# Editing a minibinder against MJ0582

The target was the uncharacterized protein MJ0582 from Methanocaldococcus jannaschii.

Target sequence: MKVAIIACQKMVEMGCPGKEACVSCFKAINEKSGAFERYKDVELVAFTTCGGCPGRRFPMRVKLLKTAAGAEAIHIANCTFLQPECPYINFDEICKKLMEELEIPIVFGTHTLVKKGEVVCTCGDNKE

Starting binder sequence: GGNYRVLDELMKDLFLELKKVKDQKERYEIIKSLVESNPKYSKDPNIKVKISKNSIEIYYKDEYGREDLDILFFKQ

In silico complex, binder last:
């Protein structure tokens, strides 16, 4: 599975508090752990951010993970859902539209799976 | 906002150039050429590009000093 990670720009800039910068996301890829346990194999093809608050660039940046990097699944990093959670992007609504357009899963979480509404946690190829 | 105009243009160029390209080596060469040869990007002091055999890293700093990045990985 070719996967891409999209993270909160603000948290990446600050060094991802509470974890060794973005290392937890890369460690989860290397160990095939957390949200990546769902795949037989995993290959990281891109790492990017939402493009900054208020997230106007998020839809285009997600599309580029498929078109530019060849992602077959997109993982929204845990930093996006930490306290405080991102107040700008309606992930349930936007990700539903993006999955319909791109025909690939968008999964909440990297080093841990994040359950946020039923649509995102079950969308795409979540059956293992 | 408007402070990310050059990033928006780069993302649009990448989308247009790559939407029908599936080969990883071809994608790598197109991205490399775009960031190195287009003066809109190669001459922008707020864009730093690190090109490696298996990755292209694009670092961007806006007029307020905010940092952003794209890291693209290419398996041979």
């Amino acid at each position: 599975m070719k996967v891409a990670i999209i993270a909160c720009q603000k948290m990446v800039e600050m060094g991802c508090p509470g974890k060794e910068a973005c290392v937890s996301c890369f460690k989860a890829i290397n160990e095939k752990s957390g949200a990546f346990e769902r795949y037989k194999d995993v290959e990281l093809v891109a790492f990017t951010t939402c493009g900054g608050c208020p997230g106007r660039r998020f839809p285009m940046r997600v599309k580029l993970l498929k078109t530019a990097a060849g992602a077959e699944a997109i993982h929204i990093a845990n930093c996006t859902f930490l306290q405080p959670e991102c107040p700008y992007i309606n992930f349930d609504e936007i990700c539903k539209k993006l999955m319909e357009e791109l025909e690939i899963p968008i999964v909440f979480g990297t080093h841990t799976l994040v359950k946020k509404g039923e649509v995102v946690c079950t969308c795409g190829d979540n059956k293992e | 906002g408007g402070n990310y105009r050059v990033l928006d243009e780069l993302m649009k160029d990448l989308f247009l150039e790559l939407k029908k390209v599936k080969d990883q080596k071809e994608r790598y060469e197109i991205i490399k050429s775009l960031v190195e040869s287009n003066p809109k990007y190669s001459k922008d002091p707020n864009i730093k590009v690190k090109i490696s055999k298996n990755s292209i890293e694009i670092y961007y700093k806006d007029e307020y000093g905010r940092e952003d990045l794209d890291i693209l990985f290419f398996k041979q």

All structures and outcomes here were computed by structure prediction rather than measured.

## L7W and L69I

In the binder, L7 on helix 1 only grazed target R57 and R61, while L69 on strand 3 lay against target F47 and made backbone hydrogen bonds to T48 and R61. As modeled, L7W with L69I appeared to leave binding essentially unaffected, so the starting design remained the parent sequence. W7 rested on target R61 and I69 reached target V12, P17 and F47, but the backbone bonds at position 69 disappeared. The gains and losses may have canceled.

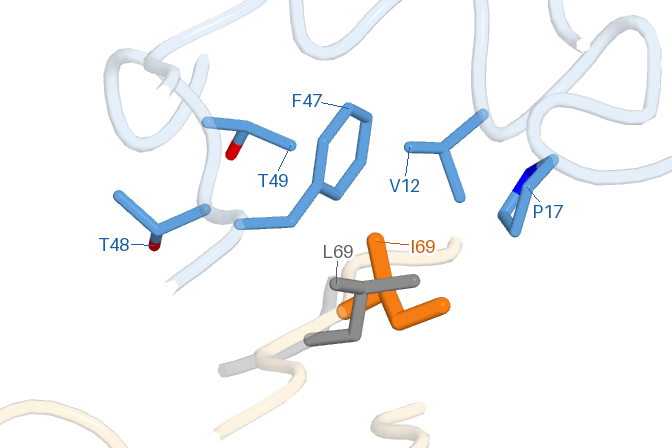
L69I near target V12, P17 and F47, with the old side chain gray, the new one orange and target residues blue. Each close-up shows one of several predicted models, with close polar atoms joined by dashes; only those that persist from model to model count as bonds in the text.

## L7Y and D70T

This mutant changed the lightly engaged L7 along with D70 on strand 3, which hydrogen-bonded to target T48 and formed a salt bridge with target R61. Together, L7Y and D70T gave a greatly improved predicted affinity, and both entered the parent sequence.

Y7 only brushed target R61. T70 gave up the salt bridge but kept the hydrogen bond and packed against target T48. Binder Y4 gained a hydrogen bond to target R61, and binder F15 reached target M60 and K63. Threonine favors strands and is cheaper to bury than aspartate, which may have helped, though neither edit was tested alone.

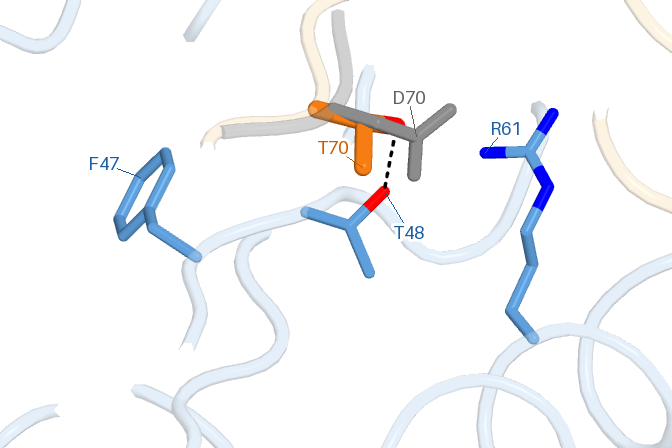
D70T beside target F47, T48 and R61.

## T70Q and Q76N

Binder T70 sat against target T48 and hydrogen-bonded to it, whereas the binder's terminal Q76 had no lasting contact. For the T70Q and Q76N mutant, predicted binding deteriorated sharply, and neither edit was kept. Q70 still touched target T48 but lacked the hydrogen bond, and N76 stayed free. Binder Y4 also lost its hold on target G51, R57 and R61, suggesting a disturbance beyond the edited sites.

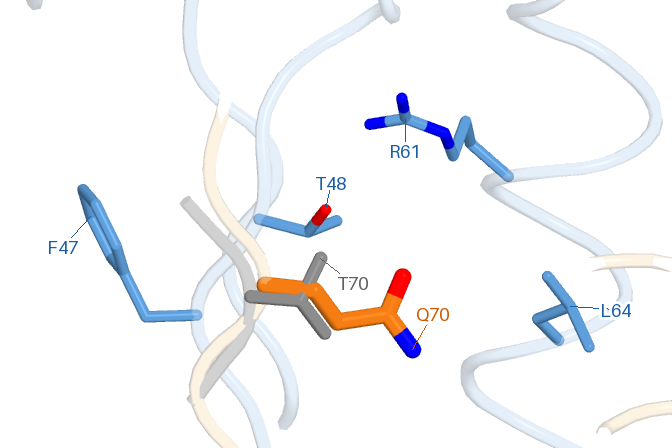
T70Q among target F47, T48, R61 and L64.

## F15Y and L72I

F15 on binder helix 1 covered M60, K63, L64 and T67 of a target helix, and L72 on strand 3 skimmed target V45, A46 and A69. The F15Y and L72I mutant was predicted to bind about as tightly as the parent sequence, which stood. Y15 lost target M60, which binder M11 picked up, and I72 settled against target A69. The packing seemed mostly redistributed.

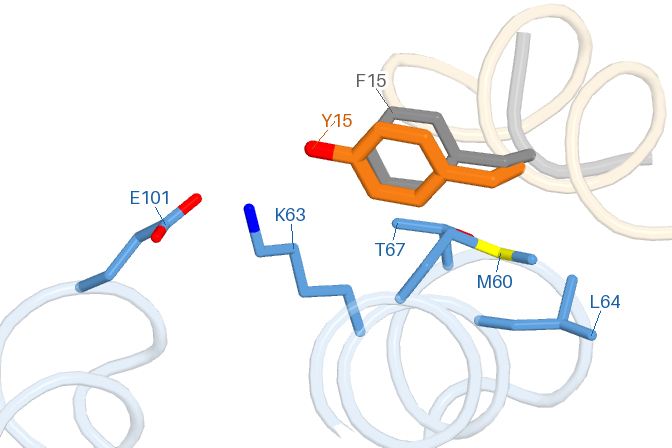
F15Y against target M60, K63, L64 and T67.

## F15Y and K19R

Here the same edit at F15 was paired with one at binder K19, a turn along helix 1, which touched target T67. In the model, F15Y with K19R appeared to make little difference to binding, and the pair was dropped. Both new side chains kept their predecessors' partners, so the tyrosine hydroxyl apparently added nothing useful.

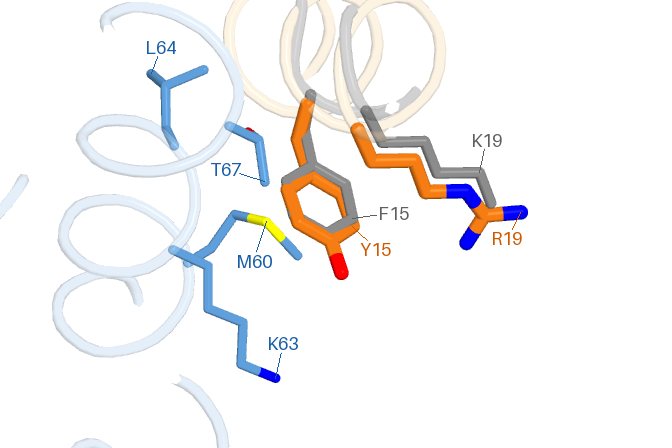
F15Y and K19R alongside target M60, K63, L64 and T67.

## Y4W and R27N

Y4 on binder helix 1 lay against target R57 and hydrogen-bonded to target R61 and the G51 backbone. R27 on helix 2 bonded to the backbone of target T67 and A68. Introducing Y4W and R27N severely compromised the predicted affinity, and the parent sequence stayed. The binder could no longer be placed reliably, leaving no new contacts to read. Tryptophan lacks tyrosine's hydroxyl and asparagine lacks arginine's reach, so either edit could have contributed.

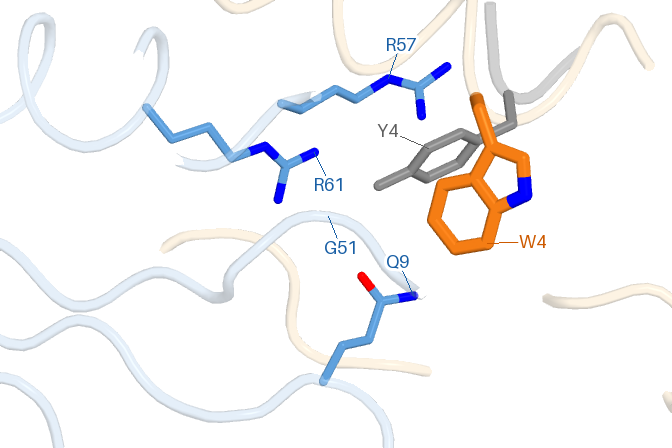
Y4W with target Q9, G51, R57 and R61.

## T70Q

This mutant replaced only binder T70, the packing and hydrogen-bonding partner of target T48. For T70Q, computed binding deteriorated, and threonine was retained. Q70 made the hydrogen bond this time but lost the packing, and binder Y4 lost its bond to target R61. A long, flexible polar side chain probably fitted less snugly than threonine. The drop was smaller than with Q76N included, although position 76 had no contacts to explain that.

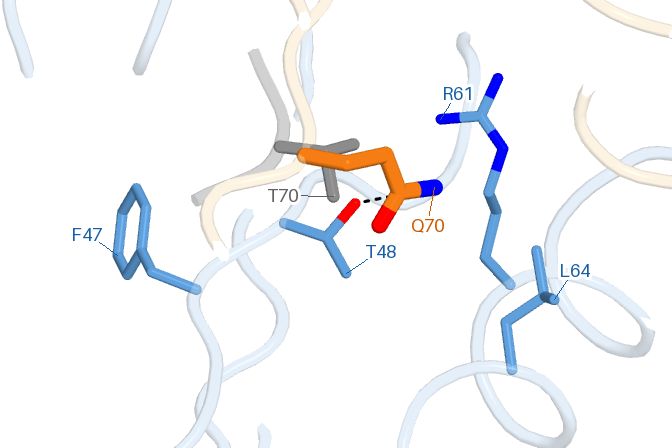
T70Q alone, near target F47, T48, R61 and L64.

## T70F

Binder T70 was next exchanged for an aromatic residue, removing the hydroxyl beside target T48. The T70F mutant was predicted to bind slightly more tightly than the parent sequence and took its place. F70 lost the hydrogen bond but stretched from target T48 to L64, L65 and A68. Filling this largely nonpolar space between the target's strand and helix probably just outweighed the lost bond.

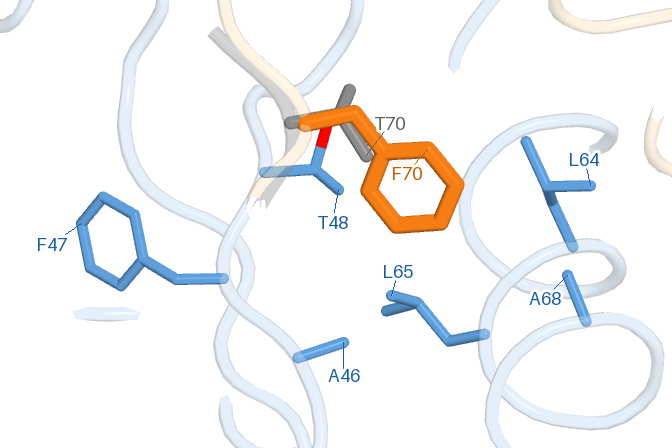
T70F amid target T48, L64, L65 and A68.

## K19R and L72I

By now binder K19 only grazed target T67, while binder L72 contacted target A68 and A69. Modeled together, K19R and L72I appeared to enhance binding slightly, and both were carried forward. R19 leaned on target T67, and I72 kept only target A69. Arginine's reach and isoleucine's preference for strands may have helped. Each edit had earlier been neutral alongside F15Y, so the small gain may depend on context.

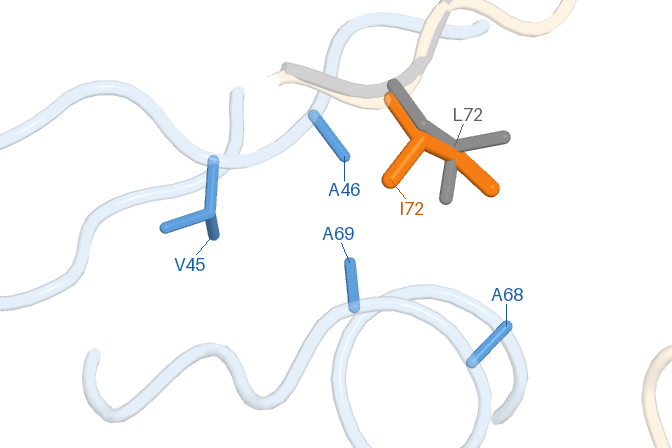
L72I near target V45, A46, A68 and A69.

## R66N and F70D

On binder strand 3, R66 sat close to the similarly charged target R57, and F70 nestled against target T48, L64 and A68. With R66N and F70D introduced, predicted affinity was badly compromised, and both were discarded. No trustworthy binding arrangement emerged. A carboxylate in the nonpolar site was the likelier cause, consistent with the earlier gain when D70 was replaced, but R66N was never tested separately.

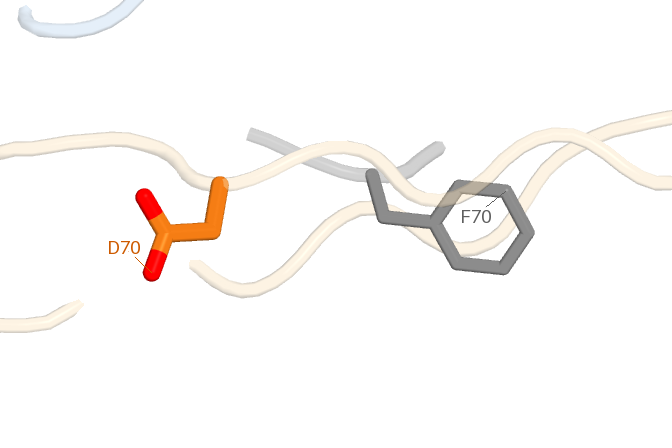
F70D, with the old binder laid onto the new pose and no target residue near enough to draw.

## I71N

Binder I71 on strand 3 paired with target F47 through a main-chain hydrogen bond. For the I71N mutant, predicted binding persisted about unchanged, and isoleucine stayed. N71 made the same bond, which suggests that this position worked mainly through its backbone.

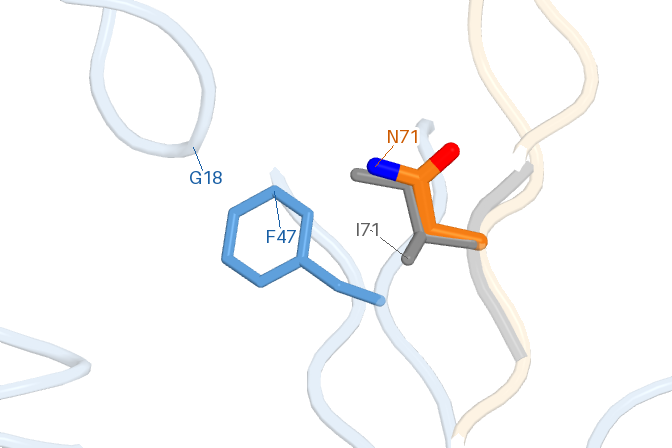
I71N beside target G18 and F47.

## D68Y

D68 on binder strand 3 touched and hydrogen-bonded to target T49 and formed a salt bridge with target R61. The D68Y mutant was predicted to bind less tightly than the parent sequence and was set aside. Y68 lay against target Q9 and G51 instead. That packing apparently could not replace a short carboxylate serving two polar partners.

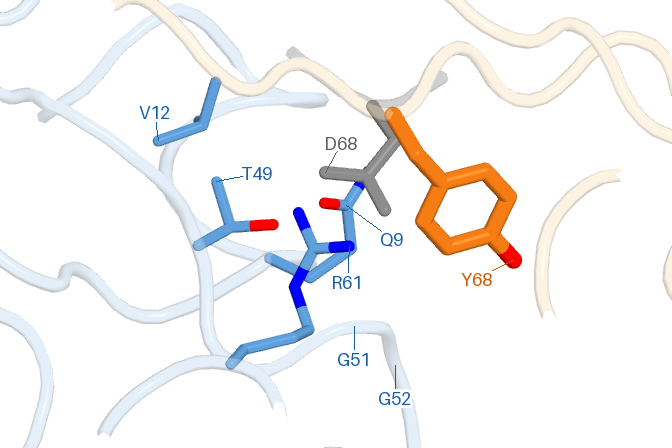
D68Y among target Q9, T49, G51 and R61.

## E67K and F73W

On binder strand 3, E67 touched target E13 and made a backbone hydrogen bond to target Q9. Binder F73 covered target L44, V45 and A46 and paired with the V45 backbone. When E67K and F73W were modeled, binding appeared unaffected, and the parent sequence held. K67 added a backbone bond to target E13, and W73 extended to target F47. The contacts did not explain why these additions brought no gain.

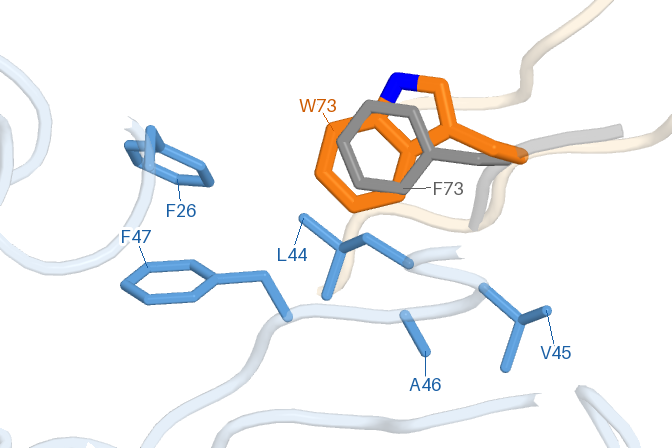
F73W against target F26, L44, V45, A46 and F47.

## F70P

Binder F70 bridged target T48, L64 and A68 from the middle of strand 3. Introducing F70P gave a far lower predicted affinity, so phenylalanine remained. P70 made only glancing contacts, the binder shifted, and its Y4, D8 and F15 each lost a partner. Proline removes the aromatic ring and lacks a backbone NH, so it probably both emptied the site and distorted the strand.

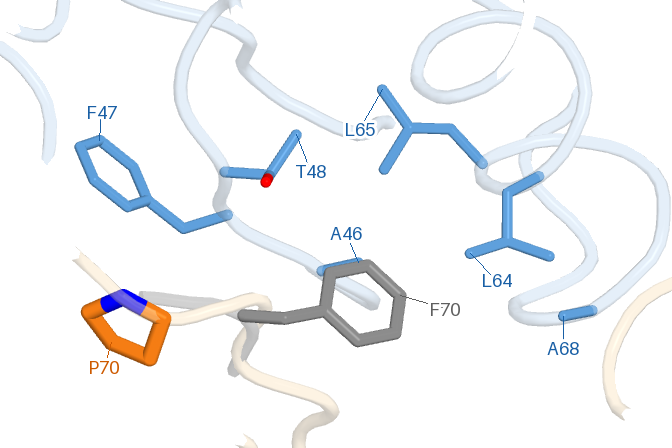
F70P with target F47, T48, L64 and A68.

## R27N and F73I

Binder R27 now only skimmed target K66 through G70, while binder F73 still covered target L44, V45 and A46. For the R27N and F73I mutant, modeled binding weakened, and neither edit was adopted. N27 hydrogen-bonded to the backbone of target T67 and A68, and I73 kept the strand pairing but lost target A46. Since tryptophan had been tolerated, position 73 may need a broad ring, although both mutants containing R27N also fared poorly.

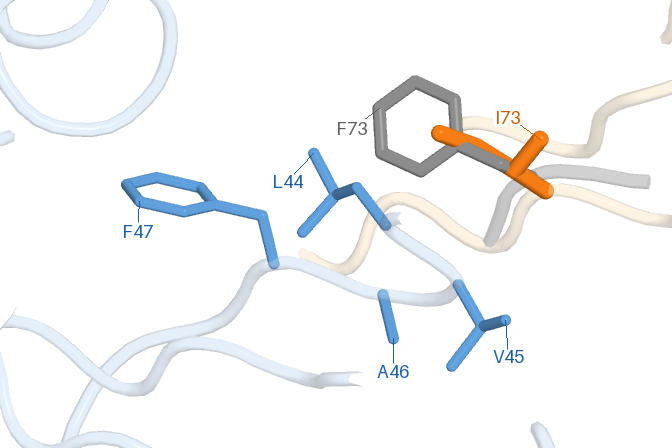
F73I beside target L44, V45, A46 and F47.

## D8F and L69F

D8 on binder helix 1 formed a salt bridge with target R57, and binder L69 contacted target V12, F47, T48 and T49. The D8F and L69F mutant was predicted to bind less tightly than the parent sequence and was not kept. F69 preserved leucine's contacts. F8 lay against target G51 and R57 without the salt bridge, while binder Y4 lost both of those partners. This hinted that F8 displaced Y4, though the edit was not isolated.

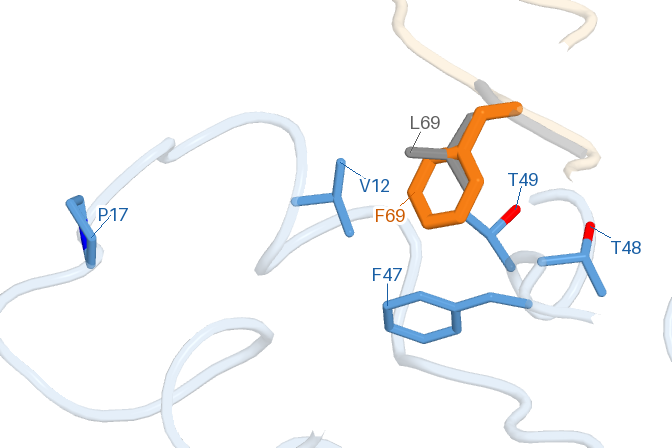
L69F near target V12, F47, T48 and T49.

## The design with L7Y, K19R, D70F and L72I

The best design carried these four edits, reaching F70 by way of threonine. It was predicted to bind far better than the starting design, with a confidently modeled interface.

Final binder sequence: GGNYRVYDELMKDLFLELRKVKDQKERYEIIKSLVESNPKYSKDPNIKVKISKNSIEIYYKDEYGREDLFIIFFKQ

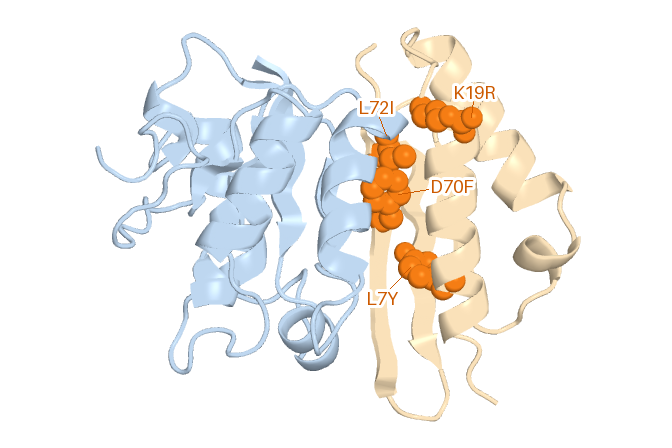
The final complex, with the target pale blue, the binder pale orange and the side chains changed from the start as orange spheres.

Against this target, the predictions favor a binder strand that pairs with target F47 and V45 through the backbone of positions 71 and 73. Along that strand they favor aspartate at 68 for target T49 and R61, a hydrophobic residue at 69, and probably an aromatic at 73. Position 70 did best with phenylalanine reaching target L64 and A68, with threonine close behind.

On binder helix 1, the favored design keeps Y4 and D8 as polar partners for the target's basic R57 and R61 patch, with M11 and F15 covering target L64. Binder R19 and I72 together offer a small refinement. The predictions argue against proline, glutamine and probably aspartate at 70, and against trading the salt-bridging aspartate at 68, or perhaps at 8, for an aromatic ring.